Biochemist: The target is a bacterial indolepyruvate ferredoxin oxidoreductase, possibly a single domain of it: MPNDIKLRIFCTGVGGQGTLLATRLLGEAAMAAGFMAQVSETHGMAQRGGVVESTLVLGALSSPIISLGEADILIGFEVLETFRSLNRCHANTLVVTNIGVNVPYTVATGQTTYPPVAEMLNILQDSVGRLIGLNANDLALQAGSALAVNMVLLGALLSTGRLPFEPEILVKVVQTHTPSKHLTTNLQAFNLGREAAMTLTAAPIHK

The starting nanobody, numbered sequentially along its chain, is: EVQLVESGGGLVQAGGSLRLSCVASGIDLENSFLAWYRQPPGNERDWVATIGKKKPYYADSVKGRFTVSRDNAKNTLYLQMNSLEPEDTATYYCWDAFFDIWGQGTLVTVSS

In silico complex, binder last:
Amino acid sequence: MPNDIKLRIFCTGVGGQGTLLATRLLGEAAMAAGFMAQVSETHGMAQRGGVVESTLVLGALSSPIISLGEADILIGFEVLETFRSLNRCHANTLVVTNIGVNVPYTVATGQTTYPPVAEMLNILQDSVGRLIGLNANDLALQAGSALAVNMVLLGALLSTGRLPFEPEILVKVVQTHTPSKHLTTNLQAFNLGREAAMTLTAAPIHK
Amino acid sequence: EVQLVESGGGLVQAGGSLRLSCVASGIDLENSFLAWYRQPPGNERDWVATIGKKKPYYADSVKGRFTVSRDNAKNTLYLQMNSLEPEDTATYYCWDAFFDIWGQGTLVTVSS
Repeated sequence: MPNDIKLRIFCTGVGGQGTLLATRLLGEAAMAAGFMAQVSETHGMAQRGGVVESTLVLGALSSPIISLGEADILIGFEVLETFRSLNRCHANTLVVTNIGVNVPYTVATGQTTYPPVAEMLNILQDSVGRLIGLNANDLALQAGSALAVNMVLLGALLSTGRLPFEPEILVKVVQTHTPSKHLTTNLQAFNLGREAAMTLTAAPIHK
Repeated sequence: EVQLVESGGGLVQAGGSLRLSCVASGIDLENSFLAWYRQPPGNERDWVATIGKKKPYYADSVKGRFTVSRDNAKNTLYLQMNSLEPEDTATYYCWDAFFDIWGQGTLVTVSS
């Protein structure tokens, strides 16, 4: 039964990256597949501002809130926000993260420091069950729009096989919920993310 | 609310040792990722060490000389610094990743 499956997906990024749309599309796909789905949206607790968090819970779960250590899947739209969300992860969490850097205003003006990406990725790799890191900024630009980072990450997530429904359902939801003027770009971004993630192995970078 | 307070800095001769403390309030260190950074005079902040859930991580420049640890009962992060060199002179800060909060810093001066 679809509602015997329980899945908690935590999404994090900064404003303008389409985090909320990605979460809603996943929710639409889950409902089309017969799951109960709950979406929740919040602002993060970062000094640097602009942090966006959203959650999707599937199945007969009593709350859309994902507490410490409860995320089954973490989708990170910005690598620092992915790292900062590690306290939501456990040893079996799948992390799909953009490794492209979006320099926040406070770093650009010298108010705060951006941690080294390589060290954040090393710690992520050691802390979770599987890490898929890709430069979604570059792939979105290849598809024709910097705004398509969310489509890249959805495609990457789909390729992992962790979603409990047929891949065709998510593909159709993307197709039907994308305006015709953006359809080619969004499908290309989605496919680029799917392809990029398929060439990555489950093996950690360092152990 | 959430605060990090560093202490233990001071003047020390090259080859010496010093232990820094970072006391946290309003957060539970056991469930957080905390790091030490340092800012040498006139330079940018550099990463020093991070304490993760399974093991600590260190910058190459401090491996074998510095040890990060925590005492969950005291909600305190430590940085044990051995074999100090003049290049270790800096203001040392602790940082909490979850809240993106920095302490005020503690100055370490290593004389030759």

Structural biologist: Every structure and every change in binding here is a prediction, and none is a measurement.

Biochemist: The first mutant combines F33N in CDR1, K55D in CDR2 and F98L in CDR3. The binder's Phe33 rests on the target's Leu86 and Ile123, Lys55 forms a salt bridge with Asp126, and Phe98 touches Asn87 while its backbone hydrogen-bonds to Arg84. Is this mutant predicted to outperform the start?

Structural biologist: No, it underperforms, and has no reliable pose. A polar group on a hydrophobic patch and an acid facing the target's Asp126 are both plausible liabilities, but their effects can't be separated. The start remains our working design.

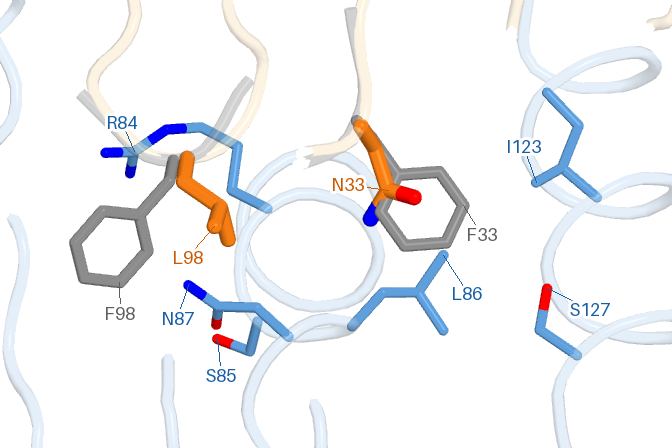
F98L and F33N, overlaid on the starting pose near the target's Arg84, Leu86, Asn87 and Ile123, with old side chains gray, new ones orange and target residues blue. Here and below, any dashes link polar atoms that lie close in one sampled model; the text goes by what most predictions agree on, which may be fewer bonds.

Biochemist: True or false: F33W, enlarging the ring that lies on the target's Leu86 and Ile123, would cost some predicted binding.

Structural biologist: False; binding is retained. Tryptophan keeps those contacts and reaches the target's Asn87 and Ser127, while the binder's Trp95 loses the target's Pro115. The gains and losses may cancel, and Phe33 stays.

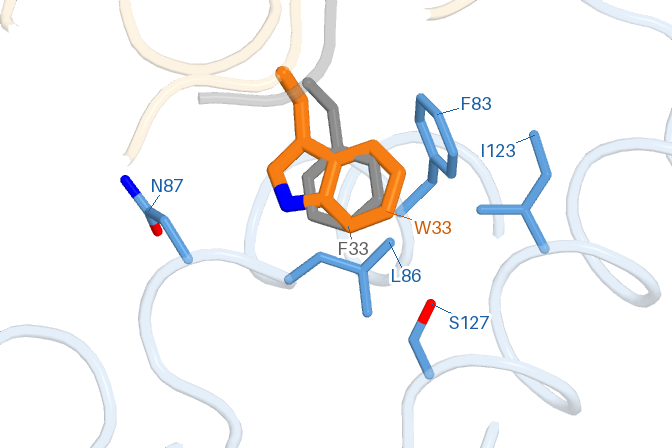
F33W beside the target's Phe83, Leu86, Asn87, Ile123 and Ser127.

Biochemist: Suppose D100P is introduced in CDR3, where Asp100 touches the target's Ala46. What happens to predicted binding?

Structural biologist: It probably weakens, so the mutation is dropped. No dependable pose emerges, but proline restricts the backbone and removes an amide hydrogen, which could distort the loop.

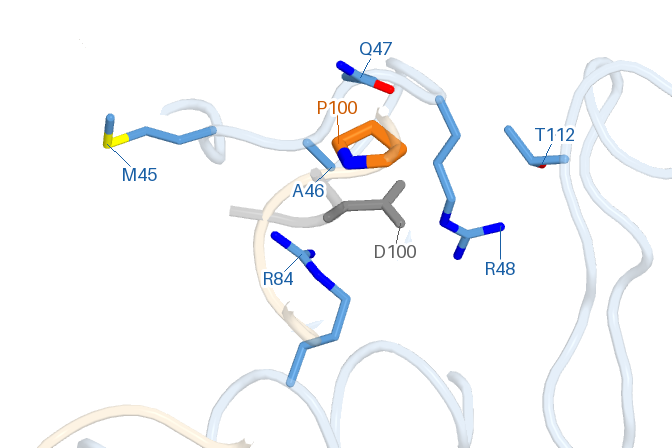
D100P, overlaid on the starting pose near the target's Ala46, Arg48 and Arg84.

Biochemist: Tyr57 in CDR2 lies against the target's Ile123 and Asp126 and hydrogen-bonds to the latter. True or false: Y57V changes predicted binding very little.

Structural biologist: False; binding deteriorates, and the binder can't be placed with confidence. Valine has neither the ring's reach nor its hydroxyl, so it presumably does neither job. Tyr57 stays.

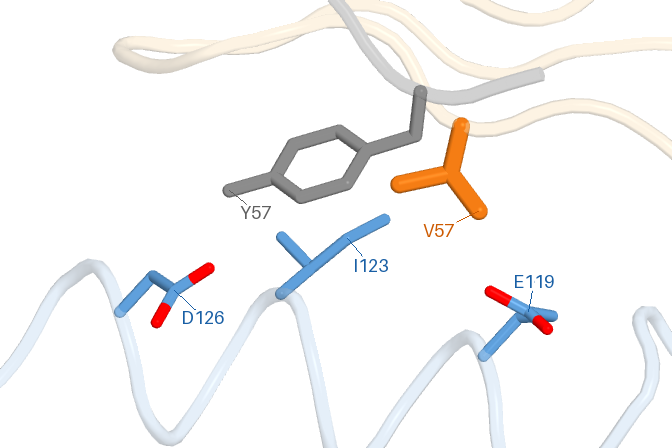
Y57V with the target's Glu119, Ile123 and Asp126.

Biochemist: Asn31 in CDR1 touches the target's Leu68. Is it correct to say that N31T outperforms the working design in the predictions?

Structural biologist: No, performance is on par, and it isn't adopted. Threonine also touches Leu68, and the binder's framework Tyr37 picks up the target's Thr113. Either small polar residue seems to serve.

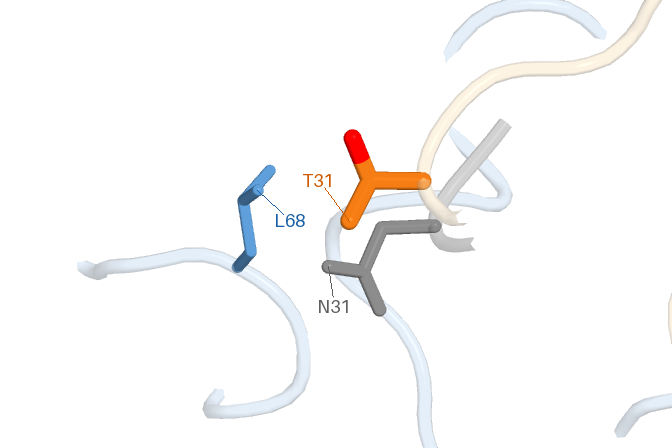
N31T next to the target's Leu68.

Biochemist: F33L replaces the ring on the target's Leu86 and Ile123 with a branched aliphatic side chain. Is it predicted to outperform the working design?

Structural biologist: Yes, by a wide margin, and it becomes the working design. Leucine sits against the target's Phe83 instead. I infer that a compact hydrophobic group fits this stretch of helix better than a broad ring does.

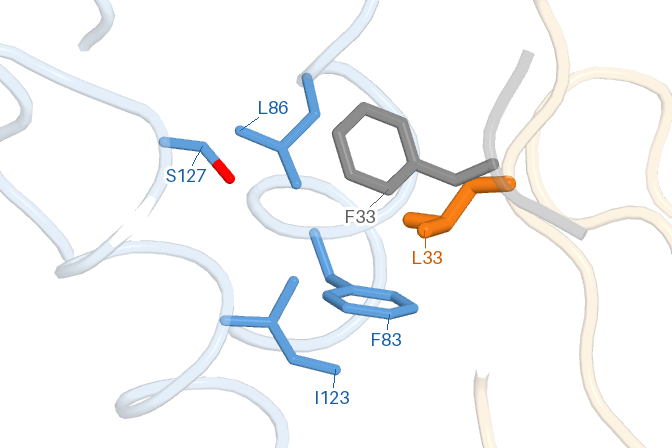
F33L among the target's Phe83, Leu86, Ile123 and Ser127.

Biochemist: Next come K54R in CDR2, F99N and D100N. In the working design, Lys54 touches the target's Asp126 and hydrogen-bonds to its backbone. Phe99 grazes the target's Arg84, while Asp100 contacts Ala46 and Arg84 and forms a salt bridge with Arg48. True or false: these mutations would cost predicted binding.

Structural biologist: False; binding is retained, and the working design stands. Arg54 keeps the lysine's contacts, and Asn99 still only grazes the target. Asn100 gives up Ala46 and the salt bridge, but stays on Arg84 and hydrogen-bonds to the target's Thr112, perhaps an even trade.

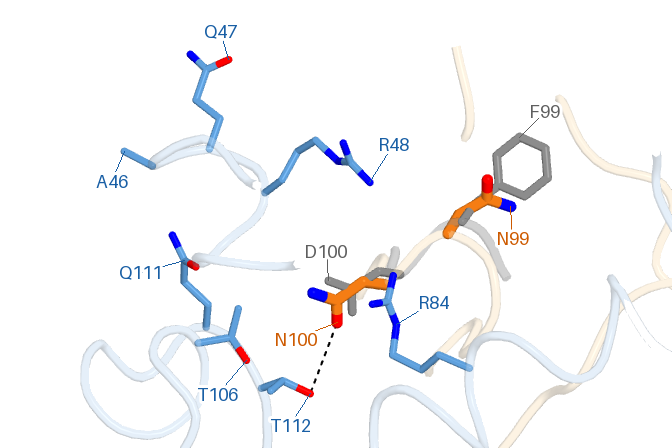
D100N and F99N near the target's Ala46, Arg48, Arg84 and Thr112.

Biochemist: Suppose we introduce S32G in CDR1, where Ser32 has no persistent contact with the target. What does the prediction say?

Structural biologist: Binding likely improves, and Gly32 is carried forward. It makes no lasting contact either, and the binder's Tyr37 loses the target's Pro115, so the contacts don't explain the gain. Glycine's backbone freedom might help neighboring Leu33 settle.

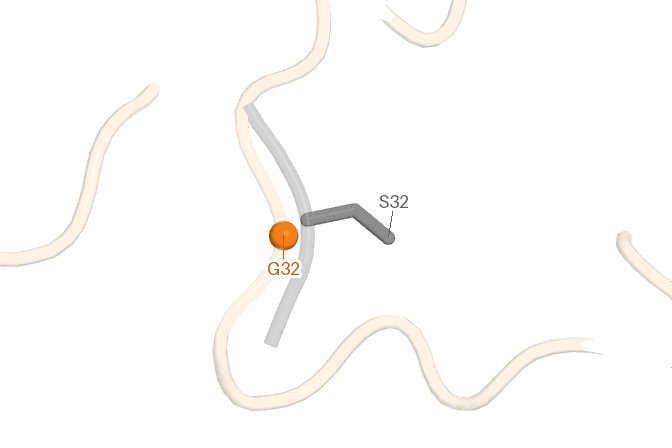
S32G, with no target residue close enough to be drawn.

Biochemist: Now G52Y and K53Q in CDR2, together with F99N. Neither Gly52 nor Lys53 holds a steady contact, and Phe99 only brushes the target's Met45 and Arg84. True or false: predicted binding changes very little.

Structural biologist: False; it improves greatly, and all three enter the working design. Tyr52 packs against the target's Leu86, Gln53 skims Ser127, and Asn99 brushes Arg84. The binder's Tyr57 gains packing on the target's Asp126, while Lys54 lets go of that aspartate and Ala97 leaves the target's Phe83. Covering Leu86 with a ring is an attractive explanation, though no single mutation can claim the gain.

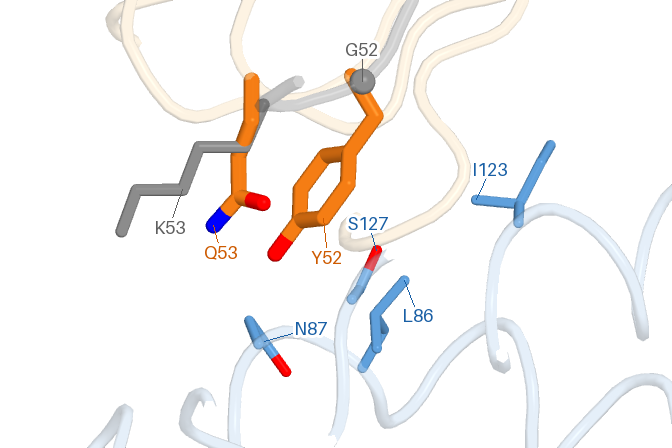
G52Y and K53Q facing the target's Leu86, Asn87, Ile123 and Ser127.

Biochemist: Is it correct to say that L33S, changing the leucine on the target's Phe83, is predicted to outperform the working design?

Structural biologist: No, it underperforms badly, and Leu33 stays. Serine hardly reaches Phe83. The binder's Tyr52 gains the target's Ile123, Ala97 regains Phe83 and Asp100 forms a salt bridge with Arg84, yet these don't compensate. The site seems to need hydrophobic bulk, with leucine fitting best of those tried.

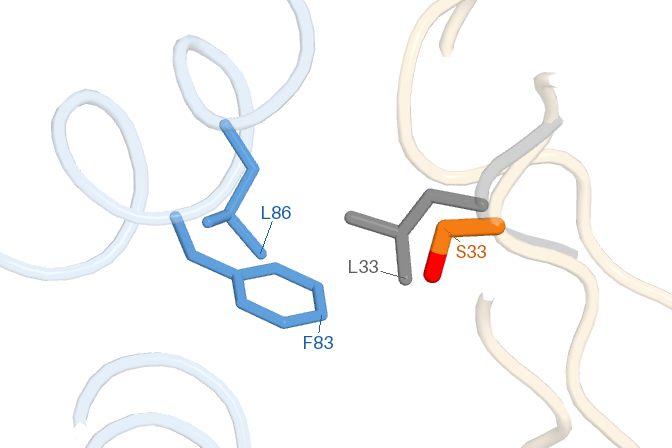
L33S beside the target's Phe83 and Leu86.

Biochemist: Take L29V in CDR1 with Y52F and D100N. Leu29 has no stable contact, Tyr52 lies on the target's Leu86, and Asp100 on its Arg84. Does this mutant outperform the working design in the predictions?

Structural biologist: No, they perform alike, so none is kept. Val29 also stays off the target. Phe52 covers Leu86 and adds the target's Ile123 and Ser127, while Asn100 trades Arg84 for packing and a hydrogen bond with the target's Thr112. Conserving the ring may be what preserves the fit.

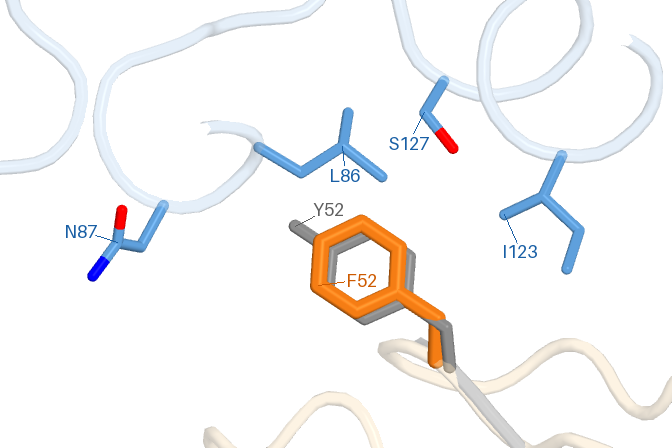
Y52F with the target's Leu86, Asn87, Ile123 and Ser127.

Biochemist: True or false: Y52V, putting valine in place of the ring on the target's Leu86, would cost predicted binding.

Structural biologist: True, a great deal is lost, and Tyr52 stays. Valine touches the target's Ile123 but leaves Leu86. Hydrophobicity alone appears insufficient without an aromatic ring's reach and breadth.

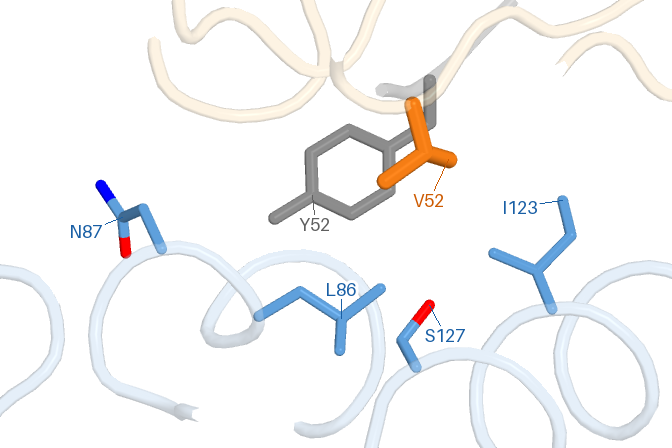
Y52V with the target's Leu86, Asn87, Ile123 and Ser127.

Biochemist: Phe98 now lies across the target's Arg84, Leu86 and Asn87. Suppose it becomes glutamate, F98E. What is expected?

Structural biologist: Binding probably weakens, so we keep Phe98. Glu98 touches Asn87 and makes a backbone hydrogen bond to Arg84, and the binder's Tyr52 bonds to the backbone of Leu86. But the ring's packing on Arg84 and Leu86 is gone, and no salt bridge replaces it. A nearby arginine doesn't guarantee that an acid will help.

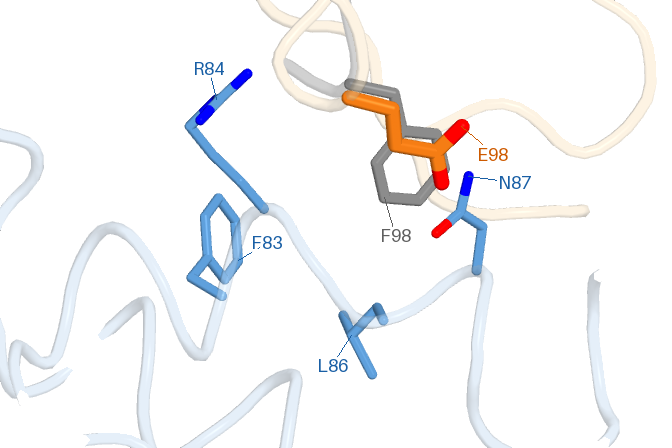
F98E near the target's Phe83, Arg84, Leu86 and Asn87.

Biochemist: Asp100 leans on the target's Arg84. True or false: D100N alone changes predicted binding very little.

Structural biologist: True. Asparagine leans on Arg84 as well, which suggests the negative charge contributes little. The working design is unchanged.

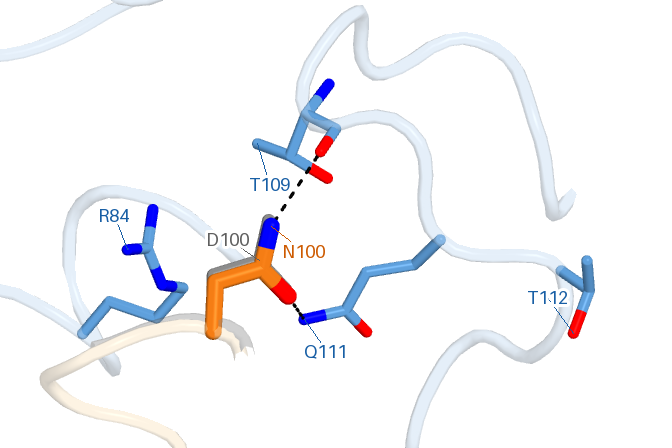
D100N near the target's Arg84, Gln111 and Thr112.

Biochemist: Is it correct to say that Y52F alone, removing the hydroxyl from the ring on the target's Leu86, gives better predicted binding?

Structural biologist: No, it is on par, and tyrosine stays. Phenylalanine keeps Leu86 and adds the target's Ser127. Set beside the valine mutant, this suggests the ring matters and the hydroxyl is dispensable.

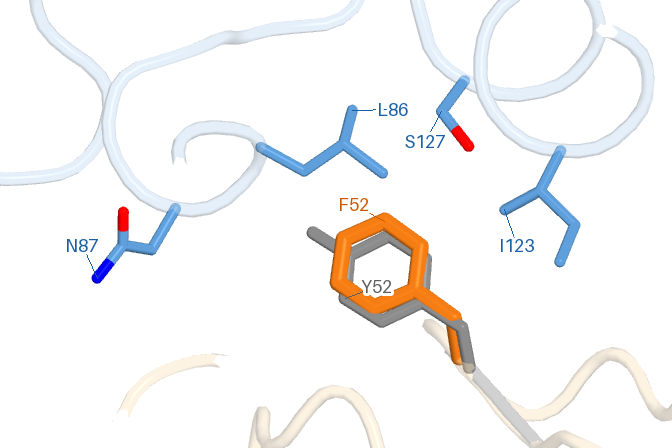
Y52F on its own, beside the target's Leu86, Asn87, Ile123 and Ser127.

Biochemist: Pro56 in CDR2 makes no lasting contact with the target. Is P56G predicted to outperform the working design?

Structural biologist: No, the two perform alike, and Pro56 remains. Glycine doesn't engage the target either, and the loop apparently manages without proline's rigidity.

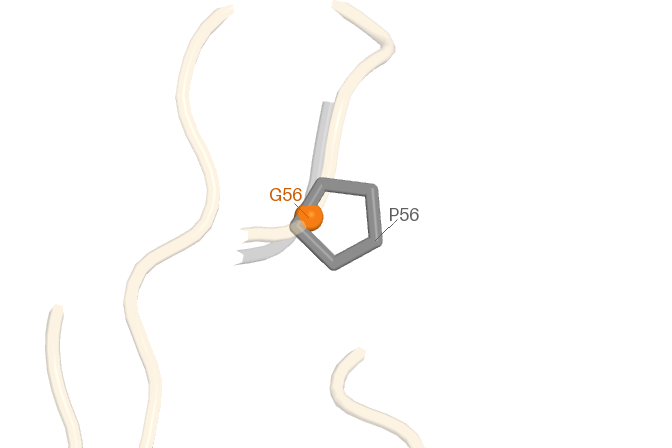
P56G, with no target residue near enough to show.

Biochemist: Consider K55N, F98D and D100F. Lys55 pairs with the target's Asp126, Phe98 covers Arg84, Leu86 and Asn87, and Asp100 touches Arg84. True or false: together they would cost predicted binding.

Structural biologist: True, and heavily, so none is kept. Asn55 loses the salt bridge and any steady contact, Asp98 has only a backbone hydrogen bond to Arg84, and Phe100 rests on that arginine. The binder's Leu33 and Tyr52 make new contacts with the target's Leu86, to little avail. Losing the ring at 98 echoes F98E, and the broken salt bridge may add to it, but their shares are unknown.

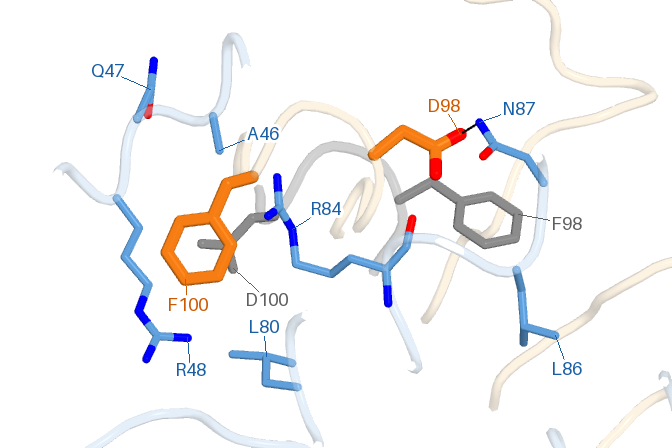
D100F and F98D near the target's Arg48, Arg84, Leu86 and Asn87.

Biochemist: Suppose Y57S is introduced, where Tyr57 packs against the target's Ile123 and Asp126 and hydrogen-bonds to that aspartate. What happens in the prediction?

Structural biologist: Binding probably weakens a great deal, and Tyr57 stays. Serine merely grazes the target's Glu119 and Ile123, its hydroxyl apparently too far from Asp126. Farther away, the binder's Arg45 and Trp102 lose the target's Thr113, and Trp95 loses Pro115, although Tyr52 gains Ile123 and Asp100 reaches Ala46 and the backbone of Arg48. That suggests the tyrosine helps seat the whole binder.

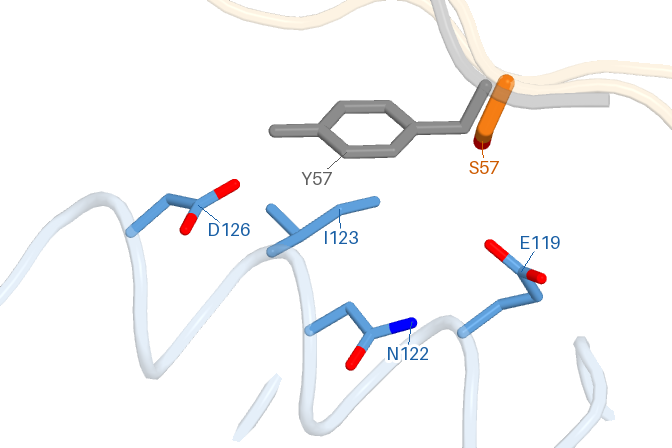
Y57S with the target's Glu119, Asn122, Ile123 and Asp126.

Biochemist: Which design comes out best overall?

Structural biologist: The one carrying S32G, F33L, G52Y, K53Q and F99N, which has a confidently modelled interface and is predicted to bind far better than the start: EVQLVESGGGLVQAGGSLRLSCVASGIDLENGLLAWYRQPPGNERDWVATIYQKKPYYADSVKGRFTVSRDNAKNTLYLQMNSLEPEDTATYYCWDAFNDIWGQGTLVTVSS

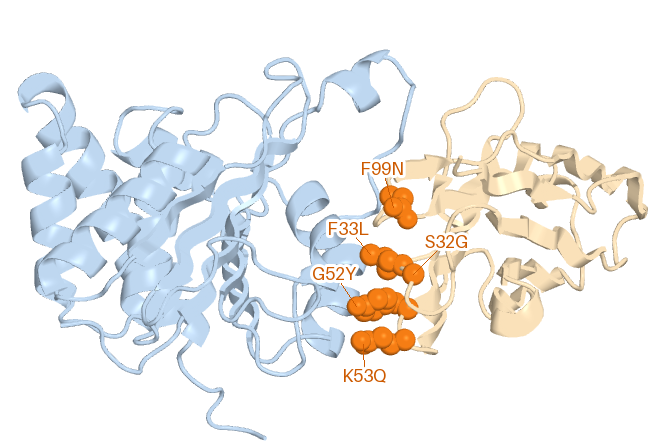
The whole final complex, with the target pale blue, the binder pale orange and side chains that differ from the start as orange spheres.

Biochemist: So what does this target want from a binder?

Structural biologist: The predictions favor well-fitted hydrophobic cover for its helical residues Phe83, Leu86 and Ile123. On the binder, that means leucine at 33, tyrosine or phenylalanine at 52, phenylalanine at 98 and tyrosine at 57, which also hydrogen-bonds to the target's Asp126. Glycine at 32 is favored for unclear reasons. Lys55's salt bridge to Asp126 looks worth keeping, though it is never changed alone.

Untested support comes from the binder's Trp95 and Ala97 around the target's Phe83 and Arg84, Thr50 on Ile123, and framework residues Tyr37, Arg45, Trp47 and Trp102 along Thr113, Pro116 and Glu119. Binder positions 31 and 56 tolerate the swaps tried, and 100 accepts asparagine. The predictions argue against serine or a large ring at 33, short side chains at 52 or 57, an acid at 98 and proline at 100.